# Mutating an antibody against an HRDC domain-containing protein

## The starting design

The starting design is an antibody Fv directed at an HRDC domain-containing protein from the Chryseobacterium group.

Target: MKVKVFQIRISEEFLTADQNAINDFLEENDVMNTNSKLIEDEMNYWSVLISYQEKKSKPVSSKAVPISEEELSEEEMIIYNKLKDWRSEKAKESQLPAYIIFHNAHLLSIAKQKPSNLEDLEQINGLGKSKTEKYGTEIIEVLENA

Starting design: VH: EVQLVESGGGLIQPGGSLRLSCVVSGFTISDDDISWIRQAPGKGLEWVSVIDPDGRTWYADSVKGRFTISRDSSQNTLYLQMNSLRAEDTAVYYCARQDLGLNAWGQGTLVTVSS VL: DIQMTQSPSPLSASVGDRVTITCQASQDIDDYLNWYQQKPGKAPKLLIHDADILQAGVPSRFSGSGSGTDFTFTISSLQPEDIATYYCQQEDSLPLTFGGGTKVEIK

Backbone model:
Amino acid sequence: MKVKVFQIRISEEFLTADQNAINDFLEENDVMNTNSKLIEDEMNYWSVLISYQEKKSKPVSSKAVPISEEELSEEEMIIYNKLKDWRSEKAKESQLPAYIIFHNAHLLSIAKQKPSNLEDLEQINGLGKSKTEKYGTEIIEVLENA
Amino acid sequence: EVQLVESGGGLIQPGGSLRLSCVVSGFTISDDDISWIRQAPGKGLEWVSVIDPDGRTWYADSVKGRFTISRDSSQNTLYLQMNSLRAEDTAVYYCARQDLGLNAWGQGTLVTVSS
Amino acid sequence: DIQMTQSPSPLSASVGDRVTITCQASQDIDDYLNWYQQKPGKAPKLLIHDADILQAGVPSRFSGSGSGTDFTFTISSLQPEDIATYYCQQEDSLPLTFGGGTKVEIK
């Protein structure tokens, strides 16, 4: 557990920047507790004490982390192969190449992360809302029946 | 390391045939969608054909009926059979792996169709 | 077929400039758009996939944004090694289609 202190200065010049800094920190970390106190000084500000843990190995949102078949356990490989079978059937029904349904990288990430709901599935890098809306229920069913 | 190496390009007369090869290493060719992309000298990129993991194939209208994409999994090699070649088929031909975009490309092989 | 229209082409800028390239699709392609860099005599290199996801190893000065039909590629501070032609490419449907390319030059 770590602690950090923020100052959120109450002024037209600094308020937005100070709020953005604390909001970015809150997104990047698992926050356990916060305490705040208004400090009256030359410039009034909120002093905010945050107790937190750094998020372990969160995939960067703007950077792809390659996952290969060699990184999969036996259980994960079974799931991956079932997802590939599902993709093959979907691609045949749609008369489209497999990558239009899902890329291999998508299926590898799904097999590794095993999302339990559509919200978690949507957070997988590169999936987005459209593929989740189109295929998400079927993907969750494949995972539940694995 | 993923590598794709094209070969088989050259000078050919209109109406002739060529077969391009793309030798792949670092992945199994039948695991991925793999495309041929071409680029005429000084021009932009044009998709030509794709083969998917199930061996199903698609072609651009400009080459449909004349070009055939195929693969030999035992040799880990992709092919493009090009028949009835035309001057407008003159281009550098690339093979590329499709996985979160065209994320691995060969160096290209030049095909020149000229009298 | 989905037409991809890039602008500007060509583009001249100074080292350190912010460079912006736009790409417009003829129909909604969601976020299924990729950006490639091609240096003279070389194969294209994927920089960004799914509109805004940076490939591993690509410098953070490169970024992308947009969805639907309008997409933007940005180099926040142009470097000499960024001299290249940049292509957008839609991945929503076949045939795969590329923009006409934007040649970026140092003036």
């Amino acid at each position: 557990m770590k602690v950090k202190v923020f100052q959120i200065r109450i002024s037209e010049e600094f308020l937005t920047a100070d709020q953005n800094a604390i909001n970015d920190f809150l997104e990047e970390n698992d926050v356990m507790n916060t305490n705040s106190k208004l400090i009256e000084d030359e410039m009034n500000y909120w002093s905010v004490l945050i107790s937190y843990q750094e998020k372990k190995s969160k995939p960067v949102s703007s950077k792809a982390v390659p996952i290969s078949e060699e990184e999969l356990s036996e259980e994960e490989m079974i799931i991956y192969n079932k997802l590939k079978d599902w993709r093959s059937e979907k691609a045949k029904e749609s008369q489209l190449p497999a990558y239009i349904i899902f890329h291999n990288a998508h299926l590898l990430s799904i097999a590794k992360q095993k999302p339990s709901n559509l919200e978690d599935l949507e957070q997988i890098n590169g999936l987005g809302k459209s593929k989740t809306e189109k295929y998400g229920t079927e993907i969750i069913e494949v995972l539940e029946n694995a | 390391e993923v590598q794709l190496v094209e070969s088989g390009g050259g000078l050919i007369q209109p109406g002739g045939s060529l077969r391009l090869s793309c030798v792949v290493s670092g992945f199994t060719i039948s695991d991925d969608d793999i495309s041929w992309i071409r680029q005429a000298p000084g021009k932009g990129l044009e998709w030509v054909s794709v083969i998917d993991p199930d061996g199903r194939t698609w072609y651009a209208d400009s080459v449909k009926g004349r070009f055939t994409i195929s693969r030999d999994s035992s040799q880990n090699t992709l092919y493009l059979q090009m028949n009835s070649l035309r001057a407008e088929d003159t281009a550098v031909y690339y093979c590329a792996r499709q996985d979160l975009g065209l994320n691995a490309w060969g160096q290209g092989t030049l095909v020149t169709v000229s009298s | 077929d989905i037409q991809m229209t890039q602008s500007p082409s060509p583009l001249s800028a100074s080292v350190g400039d912010r460079v912006t390239i736009t790409c417009q699709a003829s129909q909604d392609i969601d976020d299924y758009l990729n950006w490639y860099q091609q240096k003279p005599g070389k194969a294209p290199k994927l920089l960004i996939h799914d509109a805004d996801i940076l490939q591993a190893g690509v410098p953070s000065r490169f970024s992308g944004s947009g969805s639907g039909t309008d997409f933007t590629f940005t180099i926040s501070s142009l470097q000499p090694e960024d001299i290249a032609t940049y292509y957008c490419q839609q991945e929503d449907s076949l045939p795969l289609t590329f923009g006409g390319g934007t040649k970026v030059e140092i003036k």

All structures and binding outcomes here come from computational prediction, not measurement. Binder residues are marked VH or VL and numbered sequentially along each chain.

The Fv sits over the target stretch from Leu96 to His106. VH Asp33, Asp52 and Asp99 hydrogen-bond to its backbone, while VH Leu100 and VL Glu91 meet target His103. Further out, VL Asp30 and Tyr32 reach target Ser130 and Lys131.

## VH D32N and VL D31S

Problem: VH Asp32 hydrogen-bonds to target Asn104, while VL Asp31 has no lasting contact. What does neutralizing both do?

Solution: Predicted affinity is higher, and this mutant becomes the running best. VH Asn32 keeps the bond, VL Ser31 stays clear of the target, and VL Tyr32 gains a hydrogen bond to the backbone of target Leu127. Both charges seem dispensable, though neither mutation can be credited alone.

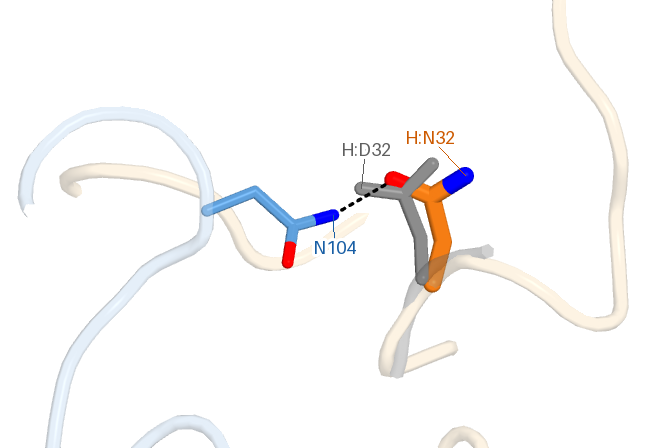
VH D32N beside target Asn104, with the old side chain gray, the new one orange and the target blue. Here and below, any dashes link polar atoms that lie close in one sampled model; the text follows the consensus of the predictions, so the two can differ.

## VH D33S, D54P and D99S

Problem: VH Asp33 hydrogen-bonds to the target backbone at Ala98 and Tyr99, VH Asp99 does so at Asn104 and Ala105, and VH Asp54 bonds to target Ser88. Can serines and a proline substitute?

Solution: The mutant ranks far lower and is discarded. It has no reliable placement on the target, plausibly because several polar anchors vanish together.

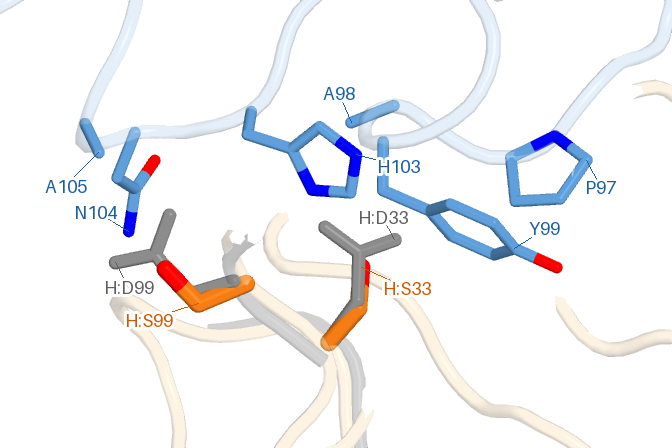
VH D33S and D99S overlaid on the earlier pose, near target Ala98, Tyr99, Asn104 and Ala105.

## VL D92P and L96K

Problem: VL Asp92 grazes target Ile100, and VL Leu96 rests against target Tyr99. How do proline and lysine fare?

Solution: The pair is predicted to boost binding and joins the running best. VL Lys96 both lies against Tyr99 and hydrogen-bonds to it, while VL Pro92 remains marginal. The added bond or a stiffer loop might contribute.

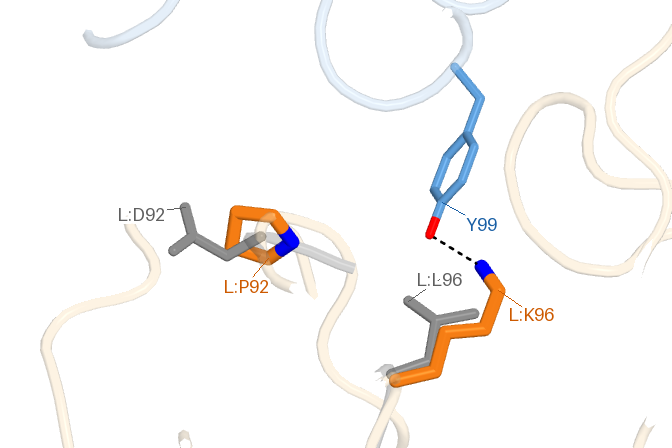
VL L96K and D92P near target Tyr99, with the old binder overlaid on the new pose.

## VH N32T, VH D99S and VL P92V

Problem: VH Asn32 bonds to target Asn104, VH Asp99 holds the backbone there and at Ala105, and VL Pro92 brushes target Ile100. What follows from replacing all three?

Solution: Predicted affinity is much lower, so the running best stands. VH Thr32 and Ser99 lose those hydrogen bonds, although the serine's backbone bonds to target His103. VL Val92 still only brushes Ile100. Serine probably cannot replace a carboxylate, which suits the free backbone NH groups where a helix begins.

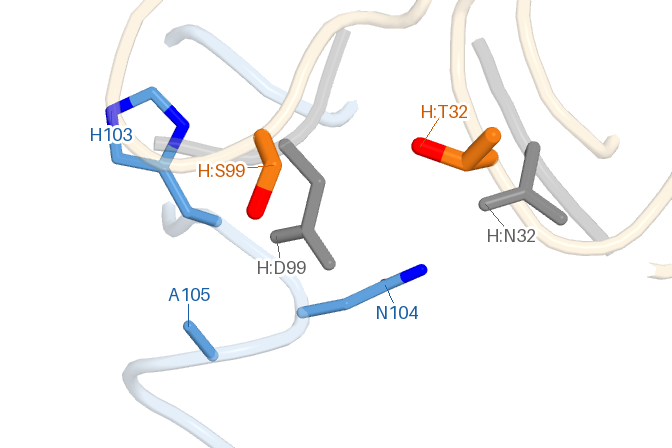
VH D99S and N32T with target His103, Asn104 and Ala105.

## VL D50N and E91K

Problem: VL Asp50 touches target Gly126, and VL Glu91 lies against target Tyr99 and His103, hydrogen-bonding to the latter. What does a shift toward positive charge do?

Solution: It is predicted to diminish binding sharply and is dropped. VL Asn50 gains a bond to the Gly126 backbone and VL Lys91 still bonds to His103, but VH Leu100 loses its backbone bond to that histidine. The reversed charge may unsettle the network around His103.

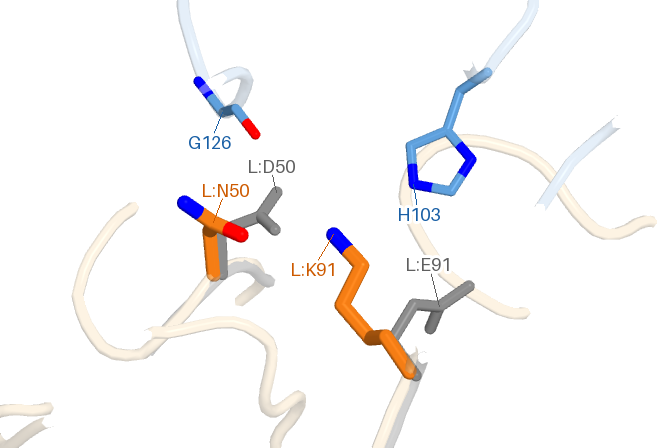
VL E91K and D50N near target His103 and Gly126, with the old binder overlaid on the new pose.

## VH D99I and VL S93F

Problem: VH Asp99 bonds to the backbone of target Asn104 and Ala105, while VL Ser93 skims target Ile100. Do hydrophobic residues suit these sites?

Solution: This mutant ranks far lower and is set aside. VH Ile99 loses both bonds, and VL Phe93 adds no real contact. As with serine, the missing carboxylate is the likely cause.

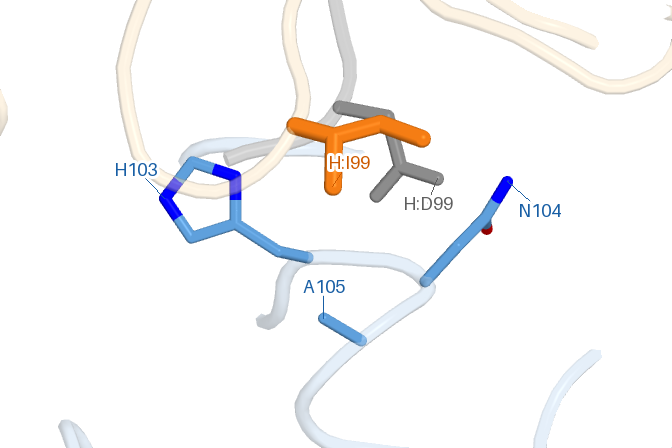
VH D99I with target His103, Asn104 and Ala105.

## VH D31K and VL S93T

Problem: VH Asp31 sits near the like-charged target Glu69 and bonds through its backbone to target Asn104. VL Ser93 skims target Ile100. What do lysine and threonine change?

Solution: Predicted affinity is about the same, and neither mutation is kept. VH Lys31 forms a salt bridge with Glu69 and retains the backbone bond, while VL Thr93 stays peripheral. The bridge may only just repay the cost of taking its charges out of water.

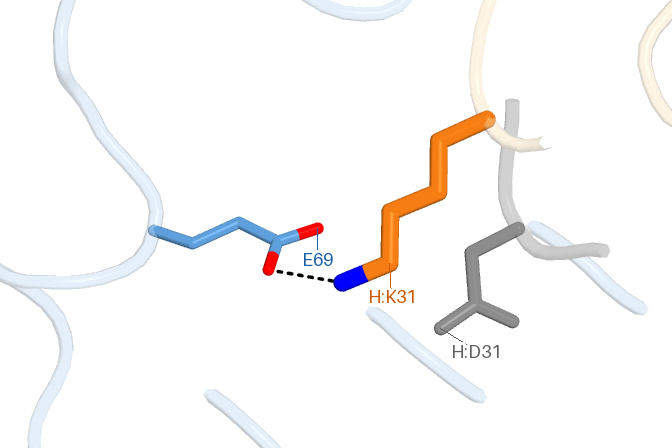
VH D31K with target Glu69.

## VL S93V and L94V

Problem: VL Ser93 grazes target Ile100, and VL Leu94 leans on target Pro97. How do two valines compare?

Solution: They rank about level, leaving the running best unchanged. VL Val94 still meets Pro97, and VL Val93 scarcely reaches target Tyr99 and Ile100. A smaller hydrophobic side chain apparently suffices beside Pro97.

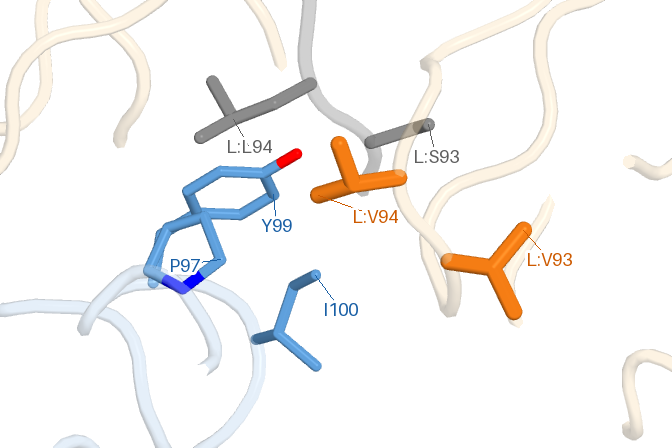
VL L94V and S93V with target Pro97, Tyr99 and Ile100.

## VH D52N and R56K

Problem: VH Asp52 contacts target Pro97 and bonds to the Ala98 backbone. VH Arg56 lies along target Ala91 and Lys92 and bonds to the Leu96 backbone. What do conservative replacements do?

Solution: Predicted affinity is lower, and the pair is rejected. Both new residues make only glancing contacts, without either hydrogen bond. These bonds probably depend on the particular geometry of the carboxylate and guanidinium groups.

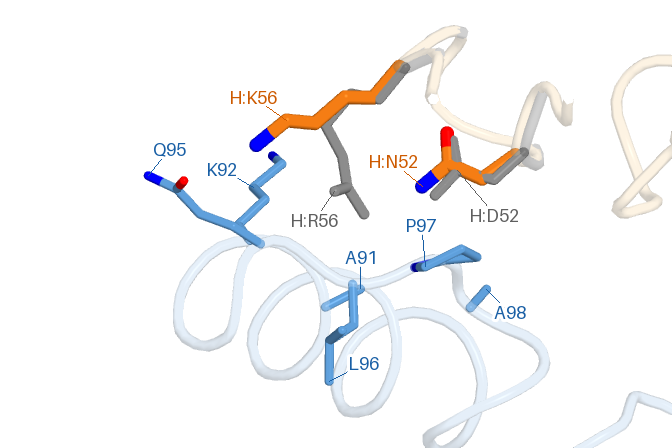
VH R56K and D52N with target Ala91, Lys92 and Gln95 through Ala98.

## VH V50S, VL Y32R and VL K96I

Problem: VH Val50 grazes target Pro97 and Tyr99, VL Tyr32 bonds to the target backbone at Leu127 and Lys131, and VL Lys96 bonds to target Tyr99. Where does the triple mutant rank?

Solution: It roughly ties with the running best and is not adopted. VH Ser50 loses contact, VL Ile96 hardly reaches Tyr99, and VL Arg32 trades the tyrosine's bonds for a like charge near Lys131. The contacts do not explain the tie.

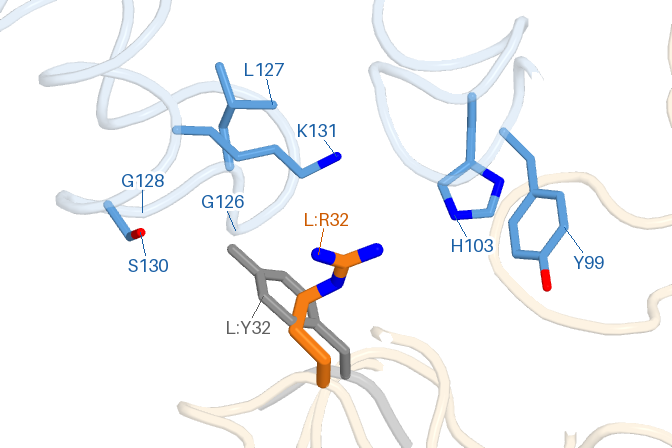
VL Y32R among target residues including Leu127, Ser130 and Lys131.

## VH D33W and Q98R

Problem: VH Asp33 bonds to the backbone of target Ala98 and Tyr99, and VH Gln98 sits against target Tyr99 and His103. What does extra bulk do?

Solution: Predicted affinity is far lower, so both mutations are dropped. No dependable pose emerges. Crowding and the loss of the aspartate's bonds are plausible causes.

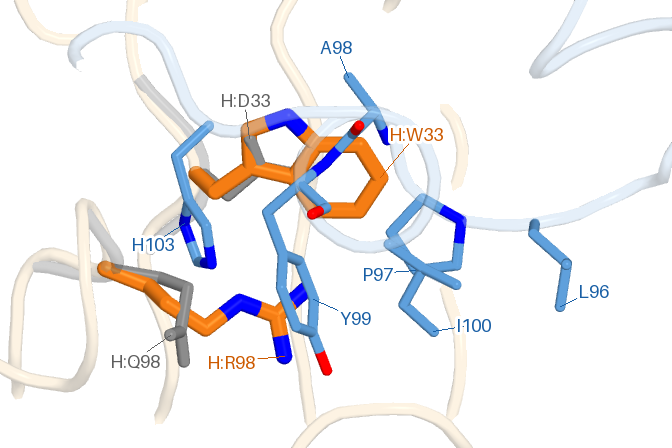
VH D33W and Q98R overlaid on the earlier pose, near target Leu96 through Ile100 and His103.

## VH D52V and VL S93H

Problem: VH Asp52 touches target Pro97 and bonds to the Ala98 backbone, while VL Ser93 skims target Ile100. How do valine and histidine fare?

Solution: They are predicted to diminish binding greatly and are discarded. VH Val52 still meets Pro97 but lacks the bond, and VL His93 has no steady contact. VH Asp33 also releases Ala98, and VH Asn32 loses its bond to target Asn104. Together with the asparagine mutant, this suggests that VH position 52 needs its carboxylate.

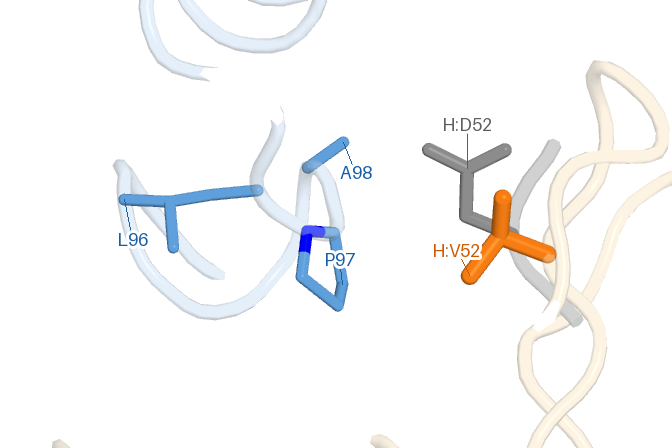
VH D52V with target Leu96, Pro97 and Ala98.

## VH D31K, VH Q98I and VL P95E

Problem: VH Asp31 lies near target Glu69, VH Gln98 rests on target Tyr99 and His103, and VL Pro95 has no stable contact. What does this combination do?

Solution: It ranks higher and becomes the running best. The pose shifts, with VH Lys31 forming a salt bridge to Glu69, VH Ile98 against Tyr99, and VL Glu95 off the target. VL Asp30 gains a bond to the backbone of target Lys129, while VL Lys96 loses its bond to Tyr99. Because the earlier D31K mutant tied, the gain may involve hydrophobic packing or a reshaped VL loop, but no mutation is isolated.

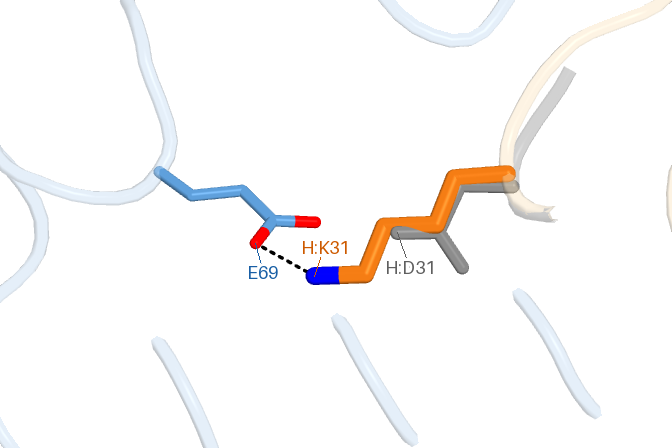
VH D31K beside target Glu69.

## VH D33L and VL L94G

Problem: VH Asp33 bonds to the backbone of target Ala98 and Tyr99, and VL Leu94 touches target Pro97 and Tyr99. What do leucine and glycine do?

Solution: The mutant ranks much lower and is not kept. The pose moves, VH Leu33 touches Tyr99 without hydrogen bonds, and VH Asp52 and Pro53 lose their packing. VL Gly94 gains a backbone bond to Tyr99, probably too little to offset these losses.

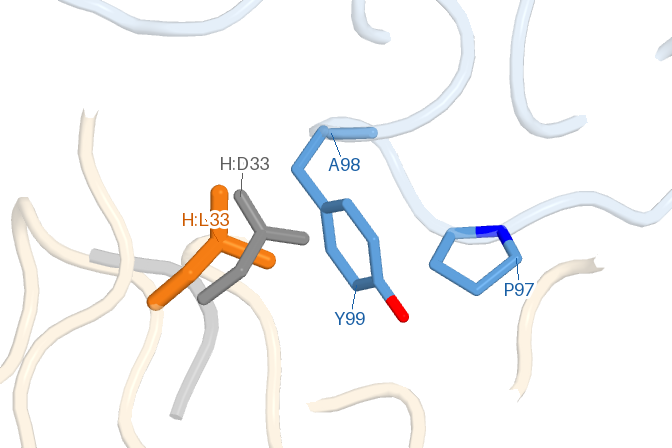
VH D33L with target Pro97, Ala98 and Tyr99.

## What this target wants

The overall best carries VH D31K, D32N and Q98I with VL D31S, D92P, P95E and L96K. Its predicted affinity is far higher than that of the starting design.

Final design: VH: EVQLVESGGGLIQPGGSLRLSCVVSGFTISKNDISWIRQAPGKGLEWVSVIDPDGRTWYADSVKGRFTISRDSSQNTLYLQMNSLRAEDTAVYYCARIDLGLNAWGQGTLVTVSS VL: DIQMTQSPSPLSASVGDRVTITCQASQDIDSYLNWYQQKPGKAPKLLIHDADILQAGVPSRFSGSGSGTDFTFTISSLQPEDIATYYCQQEPSLEKTFGGGTKVEIK

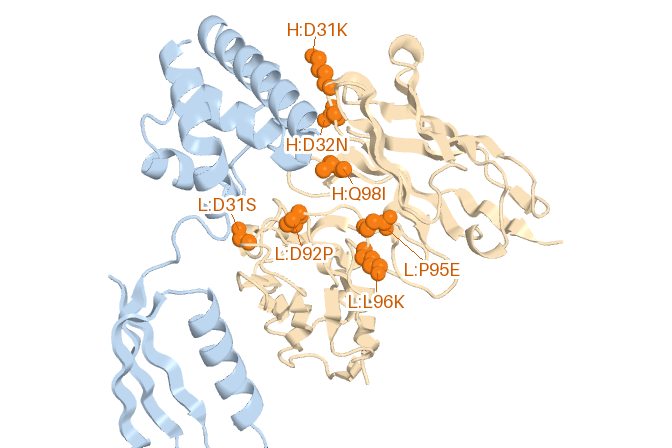
The final complex, with the target pale blue, the binder pale orange and the mutated side chains as orange spheres.

The predictions favor aspartates at VH positions 33, 52 and 99, bonding to the target backbone at Ala98, Tyr99, Asn104 and Ala105, where helices begin. Every mutant that replaces one ranks lower, although each also carries other mutations. With less evidence, they favor keeping VL Glu91 and VH Leu100 at target His103, and VH Arg56 at target Leu96.

Hydrophobic side chains at VH 98 and VL 94 appear to suit target Tyr99 and Pro97. Lysine at VH 31 is compatible with target Glu69, and VL 32, 93 and 96 seem to tolerate some variety. The predictions argue against exchanging the anchoring aspartates for neutral residues, small or bulky, and probably against a positive charge at VL 91.